How does an antibody cover a patch of greasy side chains when charged groups sit right beside them? Burying the first is generally favorable, while stripping water from the second is costly unless they find partners. That was the problem posed by a DUF4926 domain-containing protein from Pseudomonas, whose site mixed valines, leucines, isoleucines and tyrosines with arginines and acidic loops. Every structure and every verdict here came from prediction, and no affinity was measured.

The target sequence was: MALSKGDFIKLISADQAKIVLTDWINSREAAPGDIALVEEVYVGEDGQIVRLLCEYRPGFLEWRTVFYEAGLTYELLPSRADVTT

The starting antibody Fv was: VH: QVQLVQSGGEVKKPGASVKVSCKASGYNFTKYYMSWVRQAPGQGLEWMGWINPNSGETNYEQKFQGRVTMTTDTSTGTAYMELRSLTSDDTAVYYCARHIKQSPGIPRPLAMLVWGQGTTVTVSS VL: DIQLTQSPDSLAVSLGERATINCKSSQSLFDKKLGQNMLAWYQQKPGQPPKLLIYWASNRISGVPDRFSGSGSGTDFTLTISSLQAEDVAVYYCQQTFSTTLTFGGGTKVDIK

Predicted starting complex, target first:
């Protein structure tokens, strides 16, 4: 099932070879257990690309990474009204 | 804490060379492209070139081909830019800038996210 | 090389009003492989290094206020400051990342009217 803008996920795996970019100043990589909002979805020639807005601290979405969606496995989470960006 | 700290300002005579250093800290130095950008007094930004610290590969703007050498020392996490055969037109502030982390499948650096404080180079007779 | 032409060279905008800065490229910056326009915007205040605001034409860097927005595609791009604040007085530069040789626009100075 394809991700959509606004989906809230918990990462199970992230294939680092499927990163497009990471726009965060610190050298953090997406890892199993990371909580993320799908902030944008793009369609490129090599498939769907998702911009993830990820937690650094619990409840605070603070950093971004962009993946080919095919490089991710995840659990869809319920929407969270309390999430602070 | 990610930062880029550049060497101090320099005064040079025409025909000399200058070598500016950029000490990186707080991140994995070899994972990010580094660019050098200069800005003459009252002028806009001018990209000079980039280096990939992992491979040593460089790409210079045509204007600087043959006059510029960009290198890195991965053991200290330091980038260097040497500009030779200086003229008064080379008077500028020189910045190092680290690019956004990118996939190996993107064959070029993306935007520049982390900047050094700048090094003023003055070329006068 | 890809040339970027910014307009206007300078503008003065009242506090709280909209500022609009244009960047025109000599060729399309749309990358079909990524489905993205390879254009970035920077802010530079006097005596400071540039600060990246936006990449891929419209993607704000974390910590950049949402009054900054980027738009456009192909050859024509716009940076909009929806409600100018005193701290937004700066020179703004566009930059293309479509080519392996990067280029900046000439800059647009934004002042308070």
């Amino acid at each position: 099932m394809a991700l959509s803008k606004g989906d809230f996920i918990k990462l199970i795996s992230a294939d680092q070879a499927k990163i497009v970019l990471t726009d965060w100043i610190n050298s953090r990589e997406a890892a199993p257990g990371d909580i993320a909002l799908v902030e944008e979805v793009y369609v490129g020639e090599d498939g769907q690309i998702v911009r993830l807005l990820c937690e650094y601290r619990p409840g605070f979405l603070e950093w971004r990474t962009v993946f080919y969606e095919a490089g991710l496995t995840y659990e869809l989470l319920p929407s969270r009204a309390d999430v602070t960006t | 804490q990610v930062q880029l700290v550049q060497s101090g300002g320099e005064v040079k005579k025409p025909g000399a060379s200058v070598k500016v250093s950029c000490k990186a800290s707080g991140y994995n130095f070899t994972k990010y492209y580094m660019s050098w950008v200069r800005q003459a007094p009252g002028q806009g930004l001018e990209w000079m070139g980039w280096i990939n610290p992992n491979s040593g590969e460089t790409n210079y703007e045509q204007k600087f081909q043959g006059r510029v050498t960009m290198t890195t020392d991965t053991s200290t996490g330091t980038a260097y830019m040497e500009l030779r055969s200086l003229t008064s037109d080379d008077t500028a502030v020189y910045y190092c800038a680290r690019h956004i982390k990118q996939s190996p499948g993107i064959p070029r650096p993306l935007a520049m996210l982390v900047w050094g404080q700048g090094t003023t180079v003055t070329v006068s007779s | 090389d890809i040339q970027l032409t910014q307009s206007p060279d300078s503008l003065a905008v009242s506090l709280g009003e909209r500022a609009t800065i244009n960047c025109k490229s000599s060729q399309s910056l749309f990358d079909k492989k990524l489905g993205q326009n390879m254009l970035a915007w920077y802010q530079q205040k006097p005596g400071q290094p540039p600060k990246l605001l936006i990449y891929w034409a419209s993607n704000r860097i974390s910590g950049v206020p949402d009054r900054f927005s980027g738009s456009g595609s192909g050859t024509d791009f716009t940076l909009t400051i929806s409600s100018l604040q005193a701290e937004d007085v700066a020179v703004y530069y566009c930059q293309q990342t479509f080519s392996t040789t990067l280029t900046f626009g000439g800059g647009t100075k934004v002042d308070i009217k």

We will mark heavy and light chain residues H: and L:, numbered sequentially along each chain, and leave target residues unprefixed. At the start, CDR-H3 made backbone hydrogen bonds with Val20 and Thr22 and covered Leu21 and Ile25. CDR-L1 met Glu45 and Asp46, while L:Tyr55 and L:Trp56 lay against the strands. At each step, a script mutated the best design so far, the incumbent.

Step one combined H:Y27F, H:L113V and L:S62E, and predicted binding was weaker. H:Tyr27 had only grazed Ser27, H:Leu113 had rested on Ile25, and L:Ser62 had hydrogen-bonded to Arg64. A glutamate near an arginine sounds attractive, but the variant could not be placed reliably on the target, so we cannot say which mutation hurt. The starting design stayed.

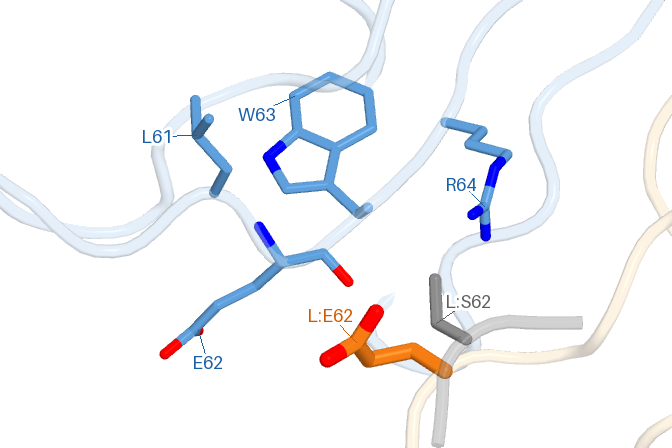
L:S62E is shown near Leu61, Trp63 and Arg64, with the old side chain gray, the new one orange and target residues blue. The close-ups each come from a single predicted structure, whose polar contacts are dashed; the discussion ignores those that don't recur across predictions.

Step two, L:Q36I in CDR-L1, made predicted binding stronger. Both side chains packed against Tyr42, but isoleucine presumably suited the ring better, having no polar amide to bury. Nearby, L:Lys33 traded its salt bridge with Asp46 for a backbone hydrogen bond to that residue. This became the incumbent.

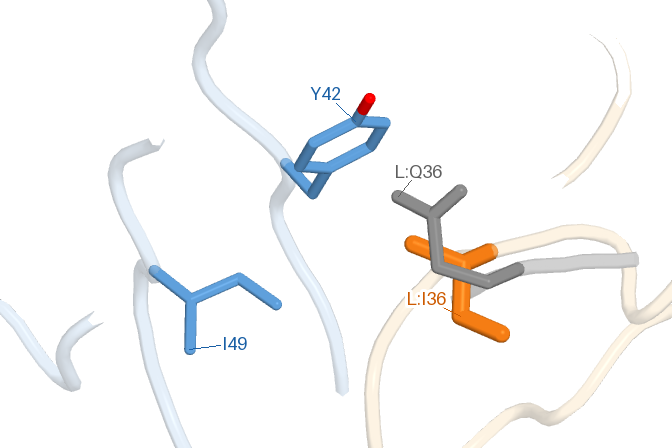
L:Q36I is shown with Tyr42 and Ile49.

With L:G35A, in step three, predicted binding weakened. Alanine, like glycine, only skimmed Tyr42, Val43 and Gly44. The changes were around Arg51, which lost hydrogen bonds from L:Tyr55 and the L:Arg60 backbone and gained one from L:Asn59. Perhaps the added methyl nudged the light chain. The mutation was dropped.

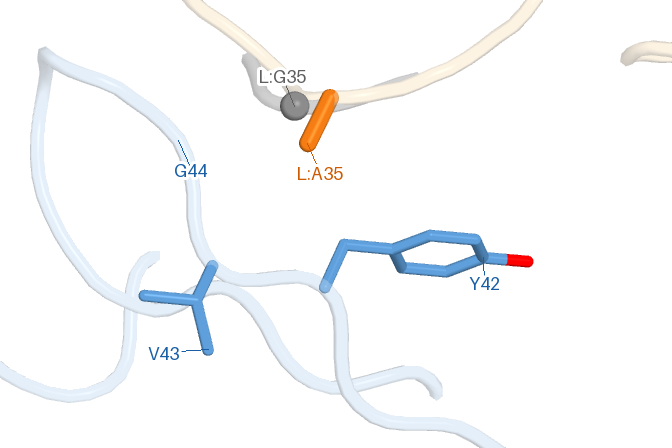
L:G35A is shown beside Tyr42, Val43 and Gly44.

Step four brought L:G35M, L:Y55R and L:R60Y, and far weaker predicted binding. No dependable pose emerged. The framework residue L:Tyr55 had covered Leu21 and hydrogen-bonded to Asp23 and Arg51, so arginine there may have sacrificed packing while bringing a like charge toward Arg51. The other two mutations could also have contributed, and all three were discarded.

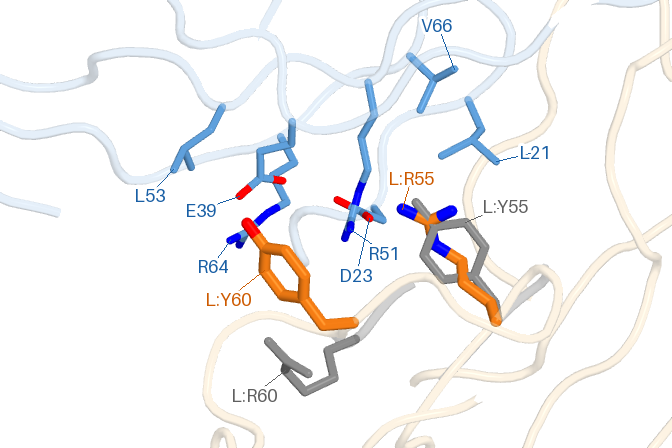
L:Y55R and L:R60Y are laid onto the incumbent's pose near Leu21, Asp23, Arg51 and Arg64.

Step five tried L:L34I, L:Y55D and L:N59L; predicted binding came out weaker. L:Ile34 packed against Ile49 and Tyr68, which leucine had merely brushed, and L:Leu59 stayed on Arg51 without asparagine's hydrogen bond to Tyr42. But L:Asp55 kept none of the tyrosine's contacts, the pose shifted, and H:Ser103 lost its backbone bond to Val20. Those losses apparently outweighed the new packing, and the incumbent held.

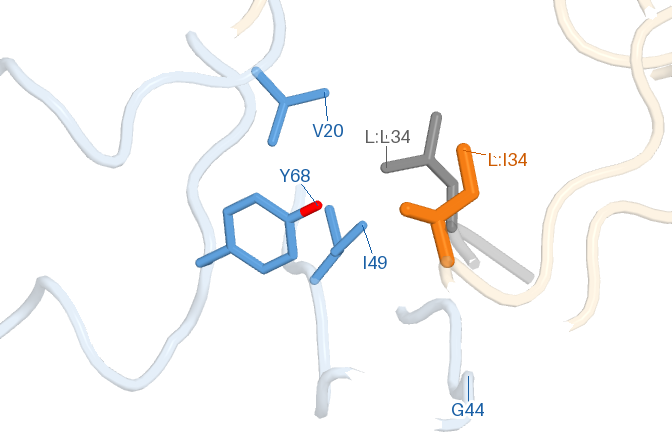
L:L34I is shown among Val20, Gly44, Ile49 and Tyr68.

Step six reversed a charge with L:K33D, and binding was predicted to be weaker. The backbone hydrogen bonds to Glu45 and Asp46 survived, but a carboxylate now sat close to both acids, making repulsion the likely explanation. L:Tyr55 also lost its hold on Asp23. The lysine stayed.

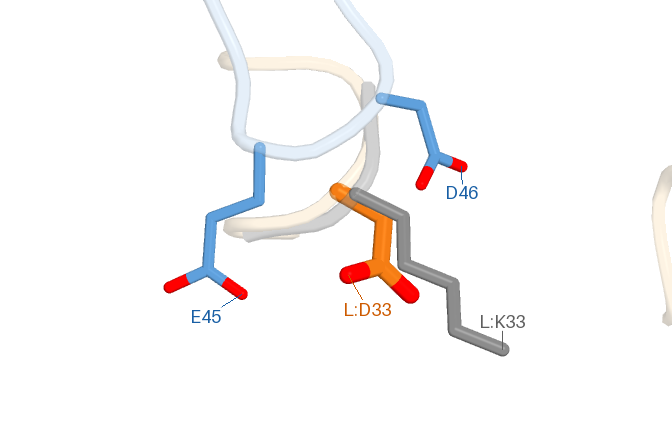
L:K33D is shown next to Glu45 and Asp46.

Pairing H:G26Q with L:W56E in step seven left predicted binding far weaker. H:Gly26 had hardly reached Asn26, whereas L:Trp56, in CDR-L2, had spanned Val20, Leu21, Tyr42, Ile49 and Val66. Putting a charge on that hydrophobic surface was the obvious suspect, although it was not tested alone and the variant had no trustworthy pose. Neither mutation was kept.

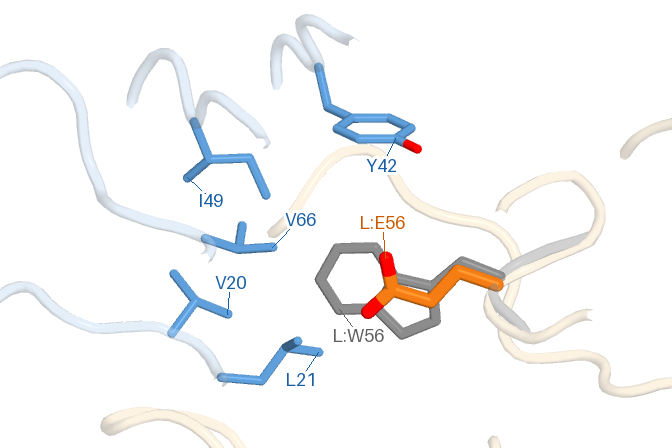
L:W56E is laid onto the incumbent's pose among Val20, Leu21, Tyr42, Ile49 and Val66.

Step eight was H:L110F in CDR-H3, and predicted binding grew stronger. Phenylalanine sat on Leu21, just as leucine had. Its broader ring may have covered that side chain more fully, though the contacts alone did not explain the gain. The new incumbent carried both L:Ile36 and H:Phe110.

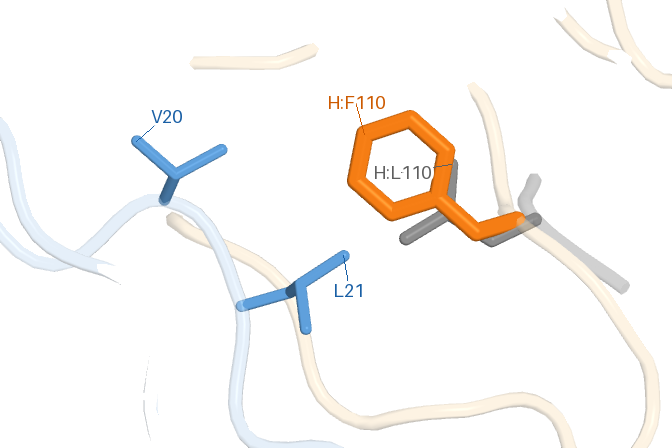
H:L110F is shown with Val20 and Leu21.

In step nine, H:S103T and L:Y55N gave weaker predicted binding. H:Thr103 hydrogen-bonded to the backbone of Ile19 and Val20 but lacked serine's packing and main-chain pairing with Val20. L:Asn55 scarcely reached Leu21 and gave up Asp23 and Arg51, while H:Lys101 lost its backbone bond to Thr22. Both chains seemed to have loosened, and the pair was rejected.

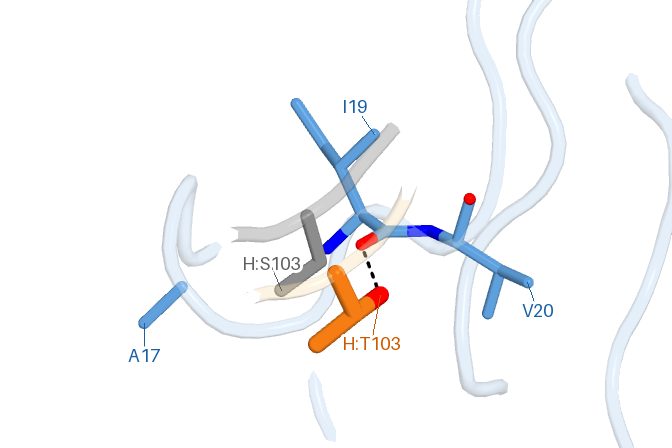
H:S103T is shown beside Ala17, Ile19 and Val20.

Step ten, the reversion L:I36Q, weakened predicted binding. Glutamine still lay on Tyr42, and L:Lys33 swapped its backbone bond with Asp46 back for the salt bridge. H:Ser103 and H:Ile106 also stopped packing against Val20. Here was step two in reverse, showing the same preference in a new background, so isoleucine remained.

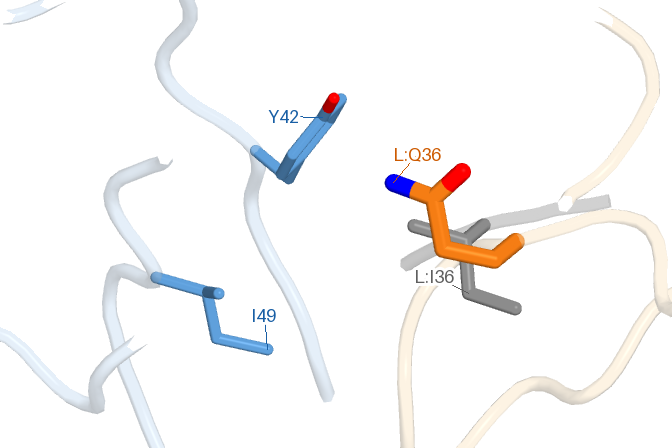
L:I36Q is shown with Tyr42 and Ile49.

Step eleven combined H:Q102E, H:F110Y and L:L34F, for which predicted binding was far weaker. L:Phe34 added Ile49 to the existing contact with Tyr68. However, H:Gln102 and H:Phe110 had both leaned on Leu21, and neither replacement held a lasting contact. A new charge and a new hydroxyl were plausibly poor company for that leucine. The incumbent was unchanged.

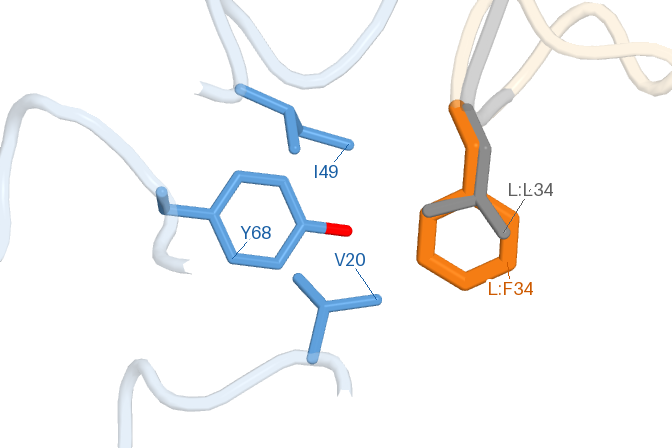
L:L34F is shown among Val20, Ile49 and Tyr68.

With H:S103T and H:L113F in step twelve, the prediction was for weaker binding. Threonine packed against Val20 but again lacked the main-chain pairing. H:Phe113 met Trp24 instead of Ile25, and H:Val2 also left Ile25, although L:Ser62 picked it up. The bulkier residues may have disturbed how CDR-H3 sat, but we cannot separate their effects. Neither went forward.

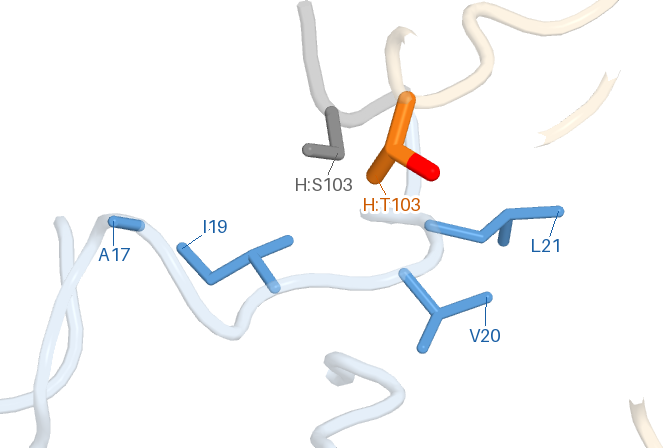
H:S103T is shown with Ala17, Ile19, Val20 and Leu21.

Step thirteen introduced L:Y55D and L:R60Q, and predicted binding was again weaker. Neither new residue engaged the target steadily. Gone were the tyrosine's contacts with Leu21, Asp23 and Arg51, along with the L:Arg60 backbone bond to Arg51. As in step five, aspartate seemed too short and too polar to replace the ring. The incumbent stood.

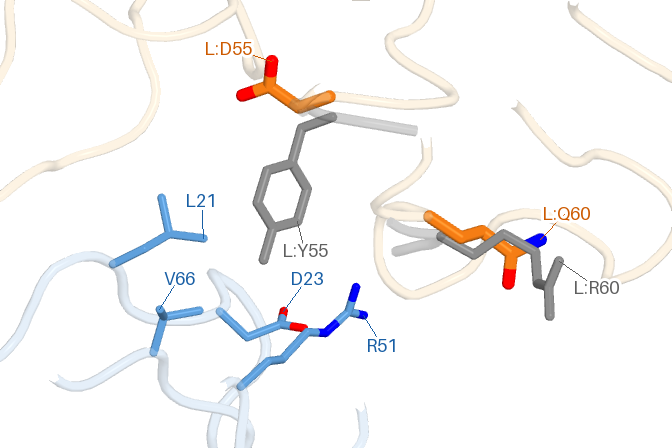
L:Y55D and L:R60Q are shown near Leu21, Asp23, Arg51 and Val66.

Step fourteen joined H:S103G, L:G35A and L:N59I, and predicted binding strengthened. H:Gly103 kept the backbone bond to Val20, and H:Phe110 and L:Leu34 now packed against that valine too. L:Ile59 gave up the hydrogen bond to Tyr42 and lay against Arg64 as well as Arg51. Added packing may have repaid the hydrogen bonds that neighboring residues lost to those arginines. L:Ala35 still only skimmed the target and had been unfavorable alone, so it may have been a passenger. All three entered the incumbent, with none earning individual credit.

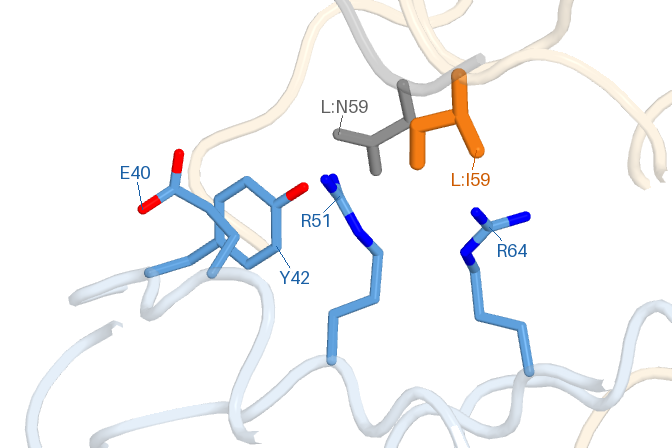
L:N59I is shown with Glu40, Tyr42, Arg51 and Arg64.

In step fifteen, H:Y27F and H:K101R produced stronger predicted binding. H:Tyr27 had been only glancing off Asn26, and phenylalanine made no stable contact. H:Arg101 kept the backbone bond to Thr22 and added packing there, but lacked lysine's salt bridge to Glu29. That packing might have helped, though the mutations were not tested apart. Both were carried forward.

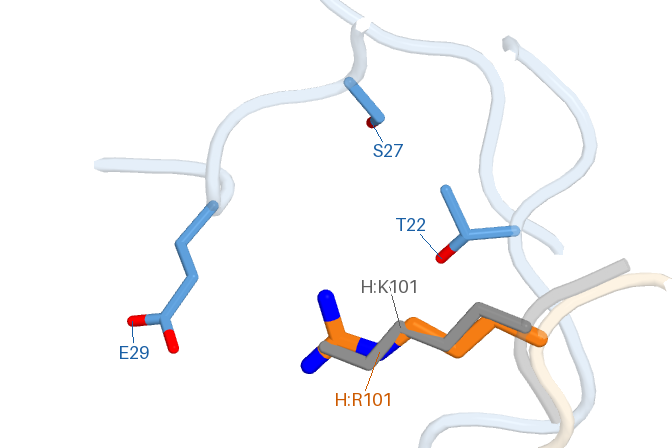
H:K101R is shown near Thr22, Ser27 and Glu29.

Step sixteen, H:G103R, made predicted binding weaker. Arginine preserved the backbone bond to Val20 and reached Ile19, but H:Ile100 came off Asp23, H:Pro104 off Ala17, and H:Ile106 off Val20. The long side chain apparently gained its contact at the expense of the surrounding loop, and glycine was retained.

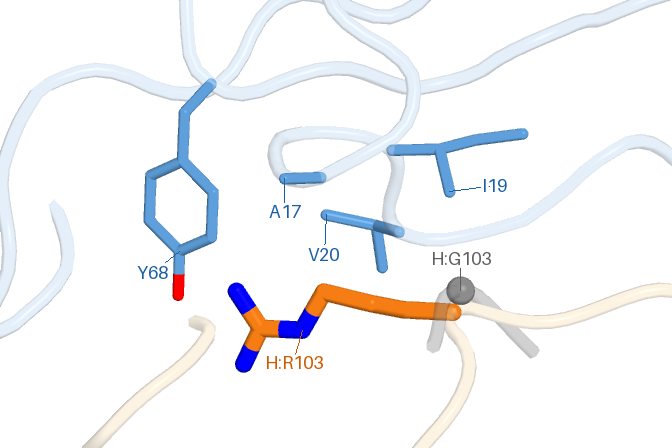
H:G103R is shown among Ala17, Ile19, Val20 and Tyr68.

The best design was therefore the incumbent from step fifteen, carrying H:Y27F, H:K101R, H:S103G, H:L110F, L:G35A, L:Q36I and L:N59I. Its predicted binding was far stronger than the starting design's, and its interface was modelled with confidence.

Its sequence was: VH: QVQLVQSGGEVKKPGASVKVSCKASGFNFTKYYMSWVRQAPGQGLEWMGWINPNSGETNYEQKFQGRVTMTTDTSTGTAYMELRSLTSDDTAVYYCARHIRQGPGIPRPFAMLVWGQGTTVTVSS VL: DIQLTQSPDSLAVSLGERATINCKSSQSLFDKKLAINMLAWYQQKPGQPPKLLIYWASIRISGVPDRFSGSGSGTDFTLTISSLQAEDVAVYYCQQTFSTTLTFGGGTKVDIK

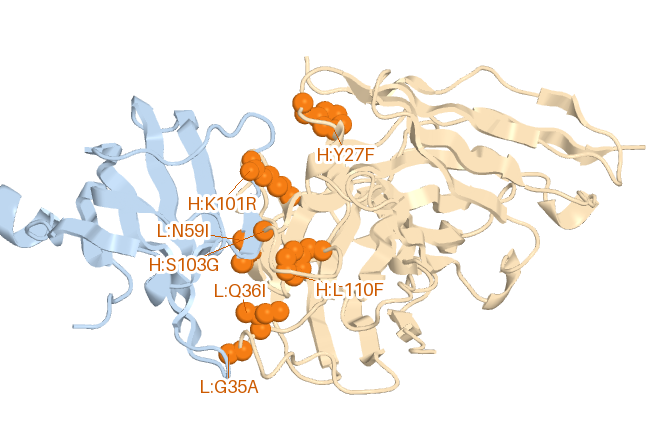
The whole final complex is shown with the target pale blue, the binder pale orange and side chains that differ from the start as orange spheres.

So what did this target want? The predictions favored hydrophobic cover over the strands: L:Trp56 across the central patch, H:Phe110 on Val20 and Leu21, and L:Ile36 on Tyr42. They favored keeping L:Tyr55, whose ring covered Leu21 while it hydrogen-bonded to Asp23. Backbone pairing secured the edges, with H:Arg101 at Thr22, a small residue such as H:Gly103 at Val20, and L:Lys32 and L:Lys33 along the acidic loop. Aliphatic side chains completed the fit, with L:Ile59 on Arg51 and H:Val2 and H:Val114 on Ile25.

The predictions disfavored an acid facing Glu45 and Asp46, glutamine in place of L:Ile36, and a long side chain in place of H:Gly103. Variants that replaced L:Tyr55 or L:Trp56, or added polarity near Leu21, also lost ground, though always with other mutations aboard. Individual salt bridges proved expendable in these models, which favored close nonpolar packing held in place by backbone hydrogen bonds.